Nanobody variants against a ProQ/FinO domain protein

A lone aspartate sits in a loop at the site examined here, beside a helical stretch of mostly nonpolar residues that also carries a lysine. The target is a ProQ/FinO domain-containing protein from Betaproteobacteria, and the sequence shown may be just one domain of it.

Target sequence: MPNIPQHRDPVLAQLIAAYPAFRDTRPLALGIHKLIMAAHPEIDKGALRKTLQRYTAATKYLKAIAAGGARFGLDGQPAGEITAEQQKQAADSVKERFRKQAEQRREMLKAQEHQTKLNQLVDKFKQR

Starting nanobody (VHH): EVQLVESGGGLVQAGGSLRLSCVASGITLENHVTAWYRQPPGNERDWVATIYNGLTAYADSVKGRFTVSRDNAKNTLYLQMNSLEPEDTATYYCWDLDAEIWGQGTLVTVSS

Backbone model:
């Protein structure tokens, strides 16, 4: 049950340390990876691509897109807007994730209820 | 031939301003990542500022004092340097990430 994030992505850790846009999970400007590559030539391009793919796919980021508004550059300046289509796609994705989570919880509760009823029946047979 | 040519460097007093230009020939800068770097005397080349399609980013040491811009019609990258300090003394280089080329540099000397 650990809720503390592990630093399994050293590129992401570096970006969070350097830029409020990553720290605050702000919607990122299109092409942000090019600014990062120029400022941080030591970061492997493949690792950066994977980091950004994972980061922008996370539920927290999708919620930020679903809220709409501006996209932001590395220094926090507004740089472009979230389109209505992007906003809707993100909102739909978040909804679907919550729907699946609720379904999984419901199935777990059904399984627990079934096991409880089986245990009660076993106890009754023991007593006759 | 592909070239980046910087100009606008010189001697300036602390608190002063300079505008550097970087003219590209043989390539088109539009949609490229272009940047300014500087090399202080006896030190390594340091990143200063980047521009890509209107997006900009700055090193902490120059934020609020320097502004990078690009005029795509003139195929020219600019660096407006205000409130110059002696620590800004360096050779300034224009760089194009996509073409992987550097300019020859322009010297900026800031006197106290």
């Amino acid at each position: 049950m650990p809720n503390i994030p592990q630093h399994r992505d050293p590129v992401l850790a570096q970006l969070i340390a350097a830029y409020p846009a990553f720290r605050d999970t702000r919607p990122l400007a299109l092409g942000i990876h090019k600014l990062i590559m120029a400022a941080h030539p030591e970061i492997d391009k493949g690792a950066l691509r994977k980091t950004l793919q994972r980061y922008t796919a996370a539920t927290k980021y999708l919620k930020a897109i679903a809220a709409g508004g501006a996209r932001f550059g590395l220094d926090g300046q507004p740089a472009g807007e979230i389109t209505a289509e992007q906003q809707k796609q993100a909102a739909d994705s978040v909804k679907e994730r919550f729907r699946k989570q609720a379904e999984q919880r419901r199935e777990m509760l059904k399984a627990q209820e079934h096991q409880t009823k089986l245990n009660q029946l076993v106890d009754k047979f023991k007593q006759r | 031939e592909v070239q980046l040519v910087e100009s606008g460097g010189g001697l300036v007093q602390a608190g002063g301003s300079l505008r550097l230009s970087c003219v590209a020939s043989g390539i088109t800068l539009e949609n490229h990542v272009t940047a300014w770097y500087r090399q202080p005397p006896g030190n390594e080349r340091d990143w200063v500022a980047t521009i890509y399609n209107g997006l900009t980013a700055y090193a902490d040491s120059v934020k609020g004092r320097f502004t990078v811009s690009r005029d795509n019609a003139k195929n020219t990258l600019y660096l407006q340097m205000n409130s110059l300090e002696p620590e800004d003394t360096a050779t300034y280089y224009c760089w194009d990430l996509d073409a992987e080329i550097w300019g020859q540099g322009t010297l900026v000397t800031v006197s106290s």

Every structure and binding outcome below comes from a computed prediction, and none is measured. Numbering runs sequentially along each chain and follows no antibody scheme. Mutations are always in the binder, and each variant is built on and compared with the best design so far, called the working design. At the outset this is the starting nanobody, which has no reliable modelled placement on the target.

Variant 1. If A57S is introduced in CDR2, the predicted verdict for binding is impairment. Serine adds a hydroxyl to the small alanine side chain, but neither version docks convincingly, so there are no contacts to explain the decline. The working design is unchanged.

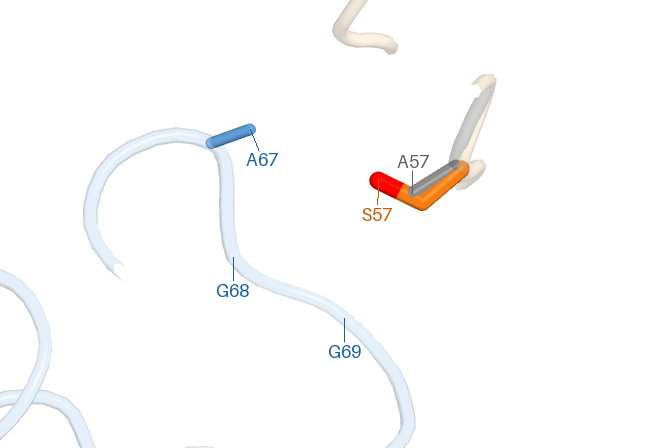
A57S near target Ala67, Gly68 and Gly69, with the old binder overlaid on the new pose, the old side chain gray, the new one orange and target residues blue. Dashes in these pictures mark polar contacts in a single prediction; the text counts only contacts that most of the models share.

Variant 2. The L55D and T56R changes in CDR2 together hurt predicted binding. They put opposite charges where a hydrophobic and a small polar residue stood. The placement remains uncertain, neither mutation can be singled out, and both are dropped.

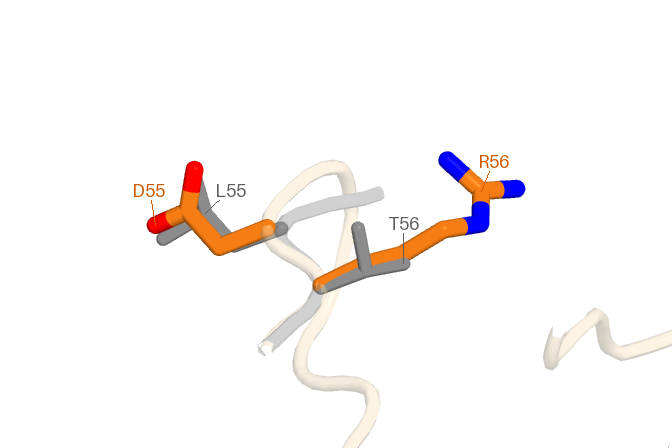
L55D and T56R, with the old binder overlaid on the new pose and no target residue near enough to draw.

Variant 3. Against the target, the V33A variant is predicted to perform worse than the working design. This CDR1 mutation trims a branched side chain to a methyl group. Again no dependable complex emerges to suggest a reason, and the starting sequence stays.

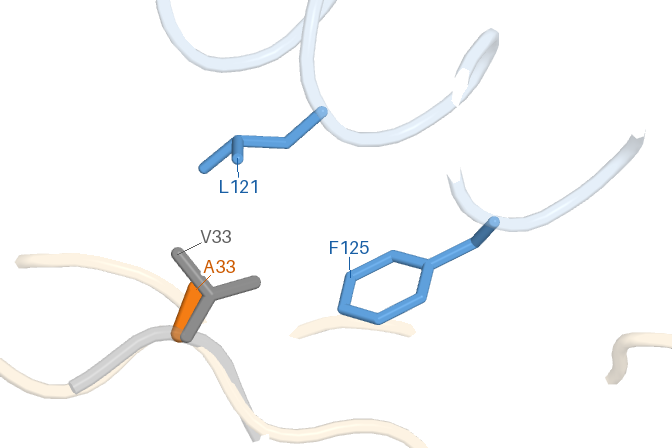
V33A near target Leu121 and Phe125, with the old binder overlaid on the new pose.

Variant 4. If V33A and A57S go in together, the predicted verdict is a large improvement. A defined pose appears, with binder Ala33 resting against target Lys34, while binder Ser57 touches target Leu35 and hydrogen-bonds to target Asp75. Plausibly the smaller residue makes room for the lysine as the hydroxyl finds a partner in the carboxylate. Each mutation was unfavorable alone, so the gain belongs to the pair, which enters the working design.

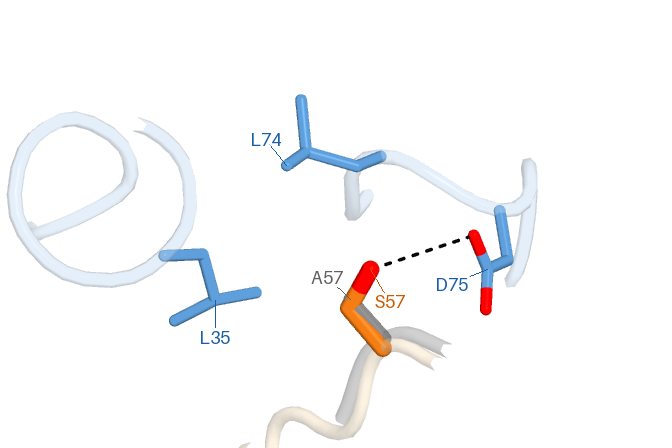
A57S with target Leu35, Leu74 and Asp75.

Variant 5. The T50I and Y58P changes in CDR2 badly hurt predicted binding. Beforehand, binder Thr50 lies against target Ala38 and the backbone of binder Tyr58 hydrogen-bonds to target Asp75; afterwards the pose is unreliable. Proline lacks an amide hydrogen and restricts the backbone, while isoleucine may crowd the helix. Either could be responsible, and neither is kept.

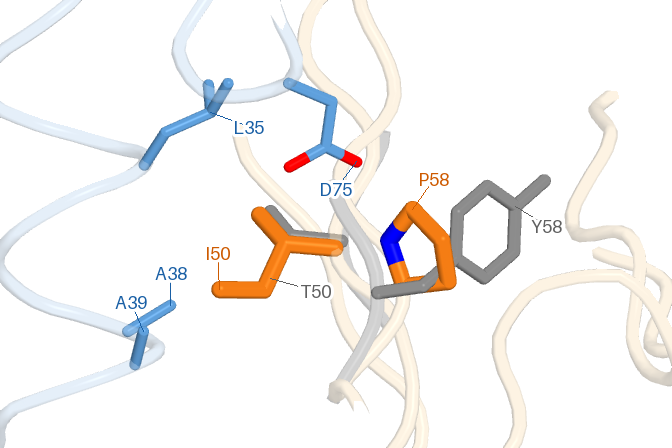
T50I and Y58P overlaid on the earlier design's pose, with target Leu35, Ala38, Ala39 and Asp75.

Variant 6. The E100N variant, altered in CDR3, is predicted to outperform the working design. Binder Glu100 formed a salt bridge with target Lys45, whereas Asn100 has no persistent partner. Elsewhere, binder Trp95 gains contact with target Ala38, and binder Ser57 loses touch with target Leu35. An exposed salt bridge is often worth little, and giving this one up may let CDR3 settle against the helix. N100 joins A33 and S57 in the working design.

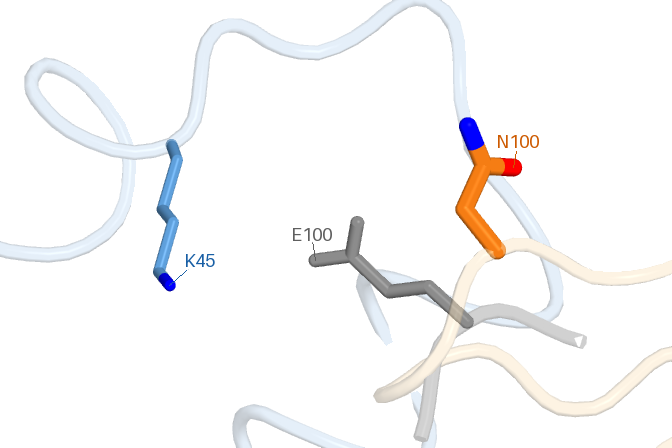
E100N with target Lys45.

Variant 7. If H32D and T34L are introduced in CDR1, predicted binding is impaired. Neither position holds a stable contact with the target before or after, so the interface offers no direct explanation. A new charge and a larger hydrophobic residue on either side of binder Ala33 might reshape the loop. Both are discarded.

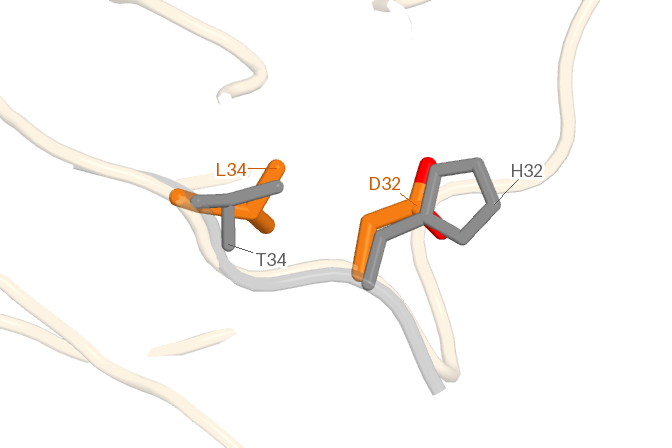
H32D and T34L, with no target residue near enough to draw.

Variant 8. The H32D change alone severely hurts predicted binding. Binder His32 has no lasting target contact, yet with aspartate there the complex is no longer well defined. An acid might look attractive near target Lys34, but the histidine may matter more as support for CDR1. The milder loss in variant 7 suggests that T34L partly cushions the change. His32 stays.

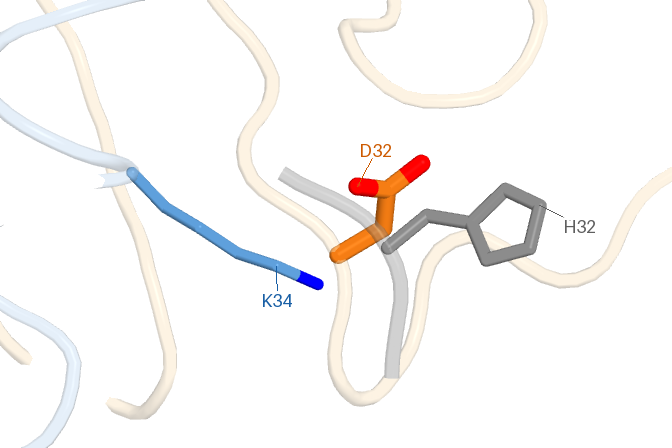
H32D with target Lys34.

Variant 9. With T50W in CDR2 and L97W in CDR3, the variant is predicted to perform far worse than the working design. Binder Thr50 had fitted against target Leu35 and Ala38, and binder Leu97 against target Met37. With both tryptophans, no trustworthy pose remains. Large indole rings probably overfill a close fit along the helix, though their separate effects are unknown. Neither is adopted.

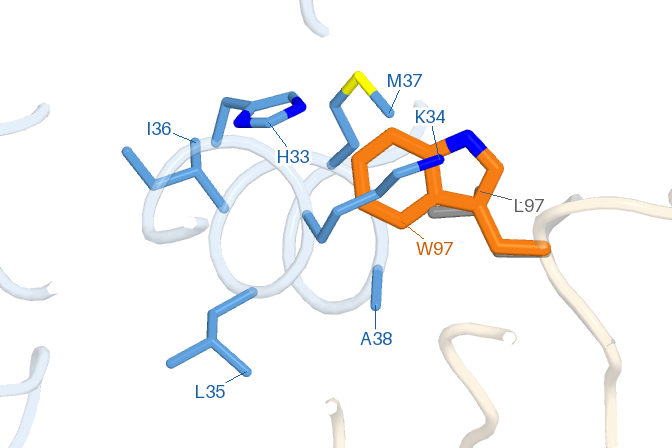
L97W overlaid on the earlier design's pose, with the target stretch from His33 to Ala38.

Variant 10. If T34L in CDR1 is combined with Y58F in CDR2, the predicted verdict is essentially no change. Binder position 34 still makes no regular contact, and Phe58 keeps the backbone hydrogen bond to target Asp75. The tyrosine hydroxyl appears dispensable, as expected for a bond made by the main chain. The working design stays as it is.

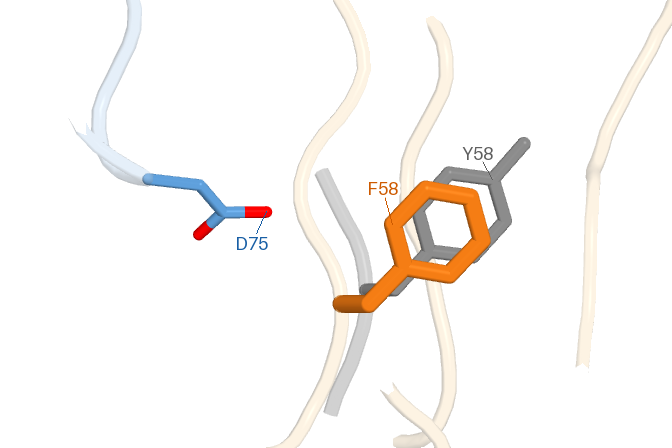
Y58F with target Asp75.

Variant 11. The N53L change in CDR2 hurts predicted binding. Neither side chain engages the target consistently. Binder Ser57 picks up contact with target Leu74, and binder Leu97 with target Ala38, but these additions do not account for a decline. Asparagine may simply suit the CDR2 turn better, and it is retained.

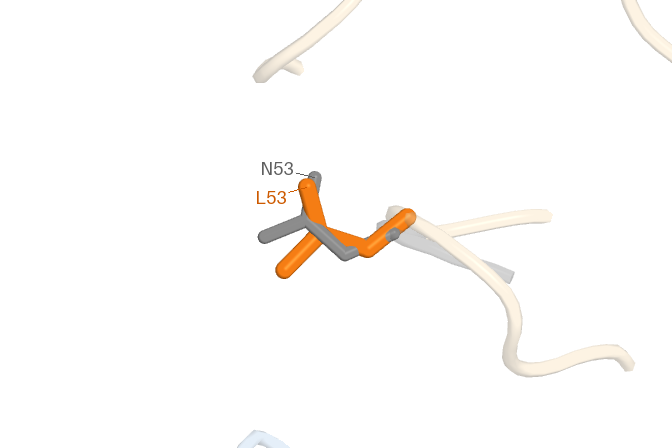
N53L, with no target residue near enough to draw.

Variant 12. The Y58R variant is predicted to perform on par with the working design. The backbone hydrogen bond to target Asp75 persists, and binder Ser57 gains contact with target Leu74. Arginine forms no salt bridge with the aspartate, which again suggests that position 58 contributes mainly through its backbone. The mutation is not carried forward.

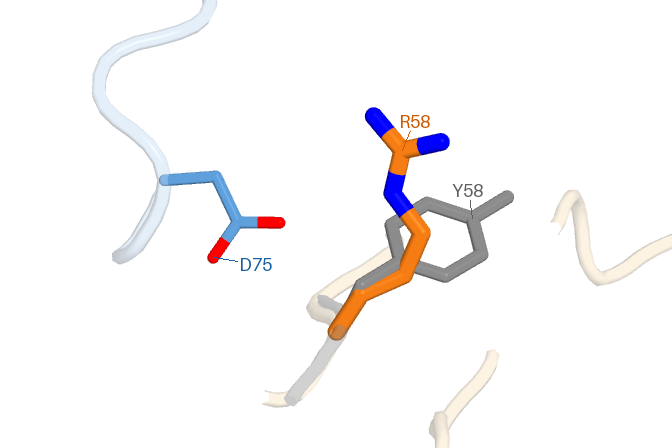
Y58R with target Asp75.

Variant 13. If H32D and Y58F are introduced together, the predicted verdict is severe impairment. The pose becomes uncertain, so the backbone bond from binder position 58 to target Asp75 can no longer be assigned. H32D is the likely cause, since it does comparable damage alone and Y58F was tolerated in variant 10. Both are set aside.

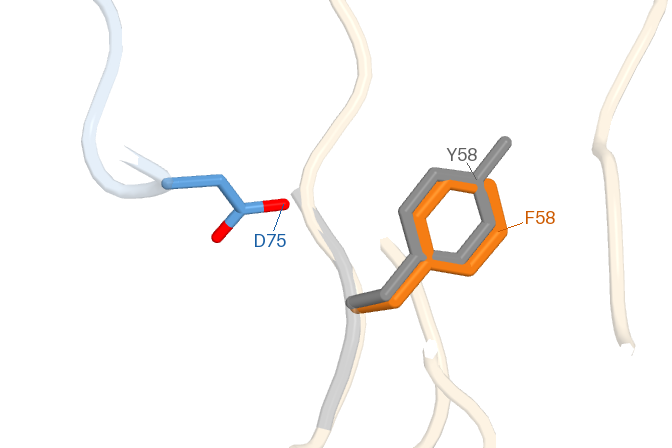
Y58F overlaid on the earlier design's pose, with target Asp75.

Variant 14. The Y58W change hurts predicted binding. Binder Trp58 only grazes target Asp75 where tyrosine made a backbone hydrogen bond, and binder Ser57 loses its own bond to that aspartate. Since phenylalanine and flexible arginine both preserve the backbone bond, the broad, rigid indole probably displaces this part of CDR2. Tyr58 remains.

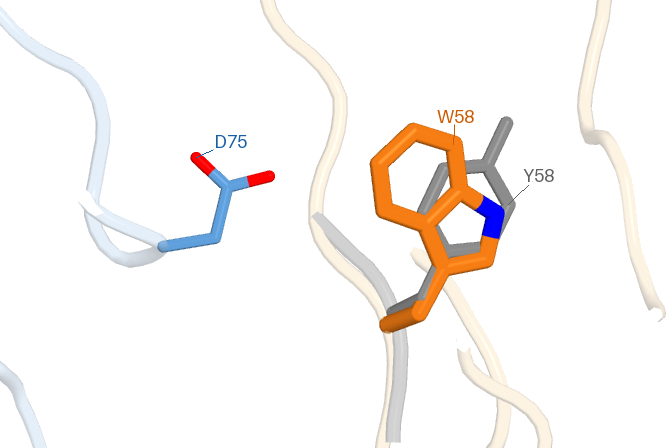
Y58W with target Asp75.

Variant 15. Against the target, the L55Y variant is predicted to fare far worse than the working design. Binder Leu55 nestles among target Ala29, Gly31, Leu35 and Ala79, whereas tyrosine leaves the nanobody without a credible placement. This nonpolar hollow seems too tight for a long ring with a polar tip. Leucine is kept.

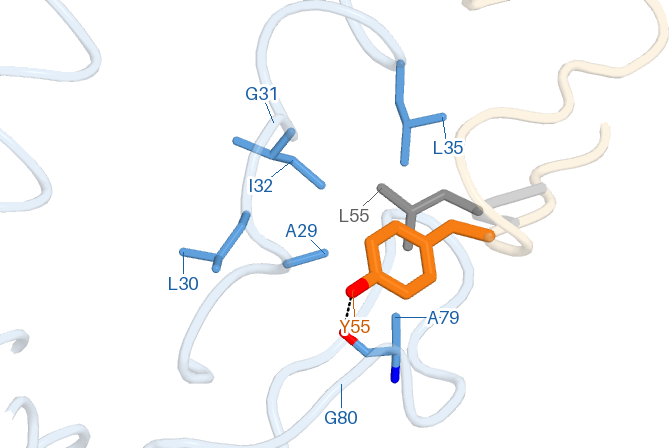
L55Y with target Ala29, Leu30, Gly31, Ile32, Leu35, Ala79 and Gly80.

Variant 16. If L55I is introduced, predicted binding is about unchanged. Binder Ile55 keeps the contacts with target Leu35 and Ala79 but gives up those with Ala29 and Gly31. Aliphatic character and leucine-like size appear to matter more than exact branching. With no gain, the working design retains Leu55.

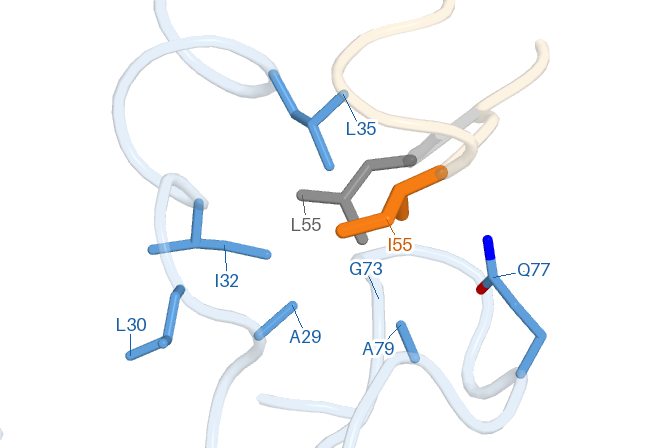
L55I with target Ala29, Leu30, Ile32, Leu35 and Ala79.

The best design overall is variant 6, carrying V33A, A57S and E100N. It is predicted to bind far better than the starting nanobody, although its modelled interface is only moderately certain.

Final sequence: EVQLVESGGGLVQAGGSLRLSCVASGITLENHATAWYRQPPGNERDWVATIYNGLTSYADSVKGRFTVSRDNAKNTLYLQMNSLEPEDTATYYCWDLDANIWGQGTLVTVSS

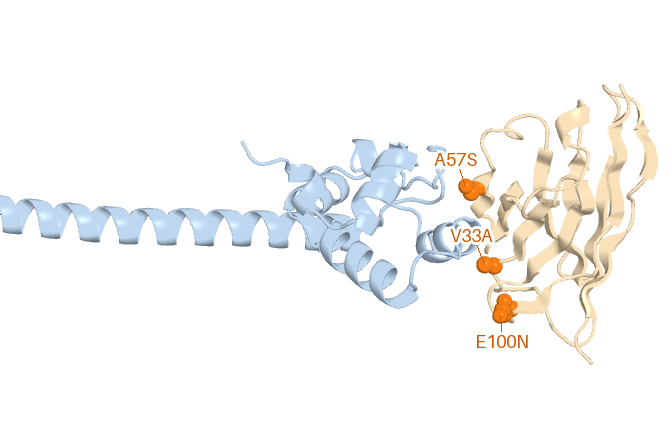
The whole final complex, with the target pale blue, the binder pale orange and side chains that differ from the start as orange spheres.

The predictions favor a binder that fits closely along the target helix from Lys34 to Ala39 while holding target Asp75. That aspartate takes hydrogen bonds from binder Ser57 and the backbone of Tyr58, plus a salt bridge from framework Lys63. A small hydroxyl residue at 57 is favored in combination with alanine at 33, which lies against target Lys34. The same lysine pairs with binder Asp98 and, along with target Gly31, touches binder Tyr52.

The nonpolar surface suits a leucine-sized aliphatic residue at binder position 55. Along the helix, binder Thr50 covers target Leu35 and Ala38, Leu97 meets Met37, and Trp95 meets Ala38. The binder framework also contributes, with Trp47 against target Ala39 and Tyr37 bonded to the backbone of target Ala38, though neither was varied. Binder position 58 accepts tyrosine, phenylalanine or arginine, and neutral asparagine is preferred to glutamate at 100 despite the lost salt bridge.

The predictions disfavor tyrosine at binder position 55, tryptophan at 58, and the pairs T50W with L97W and T50I with Y58P. They also argue against aspartate at 32 and leucine at 53, where the original histidine and asparagine seem to matter even without steady contact with the target.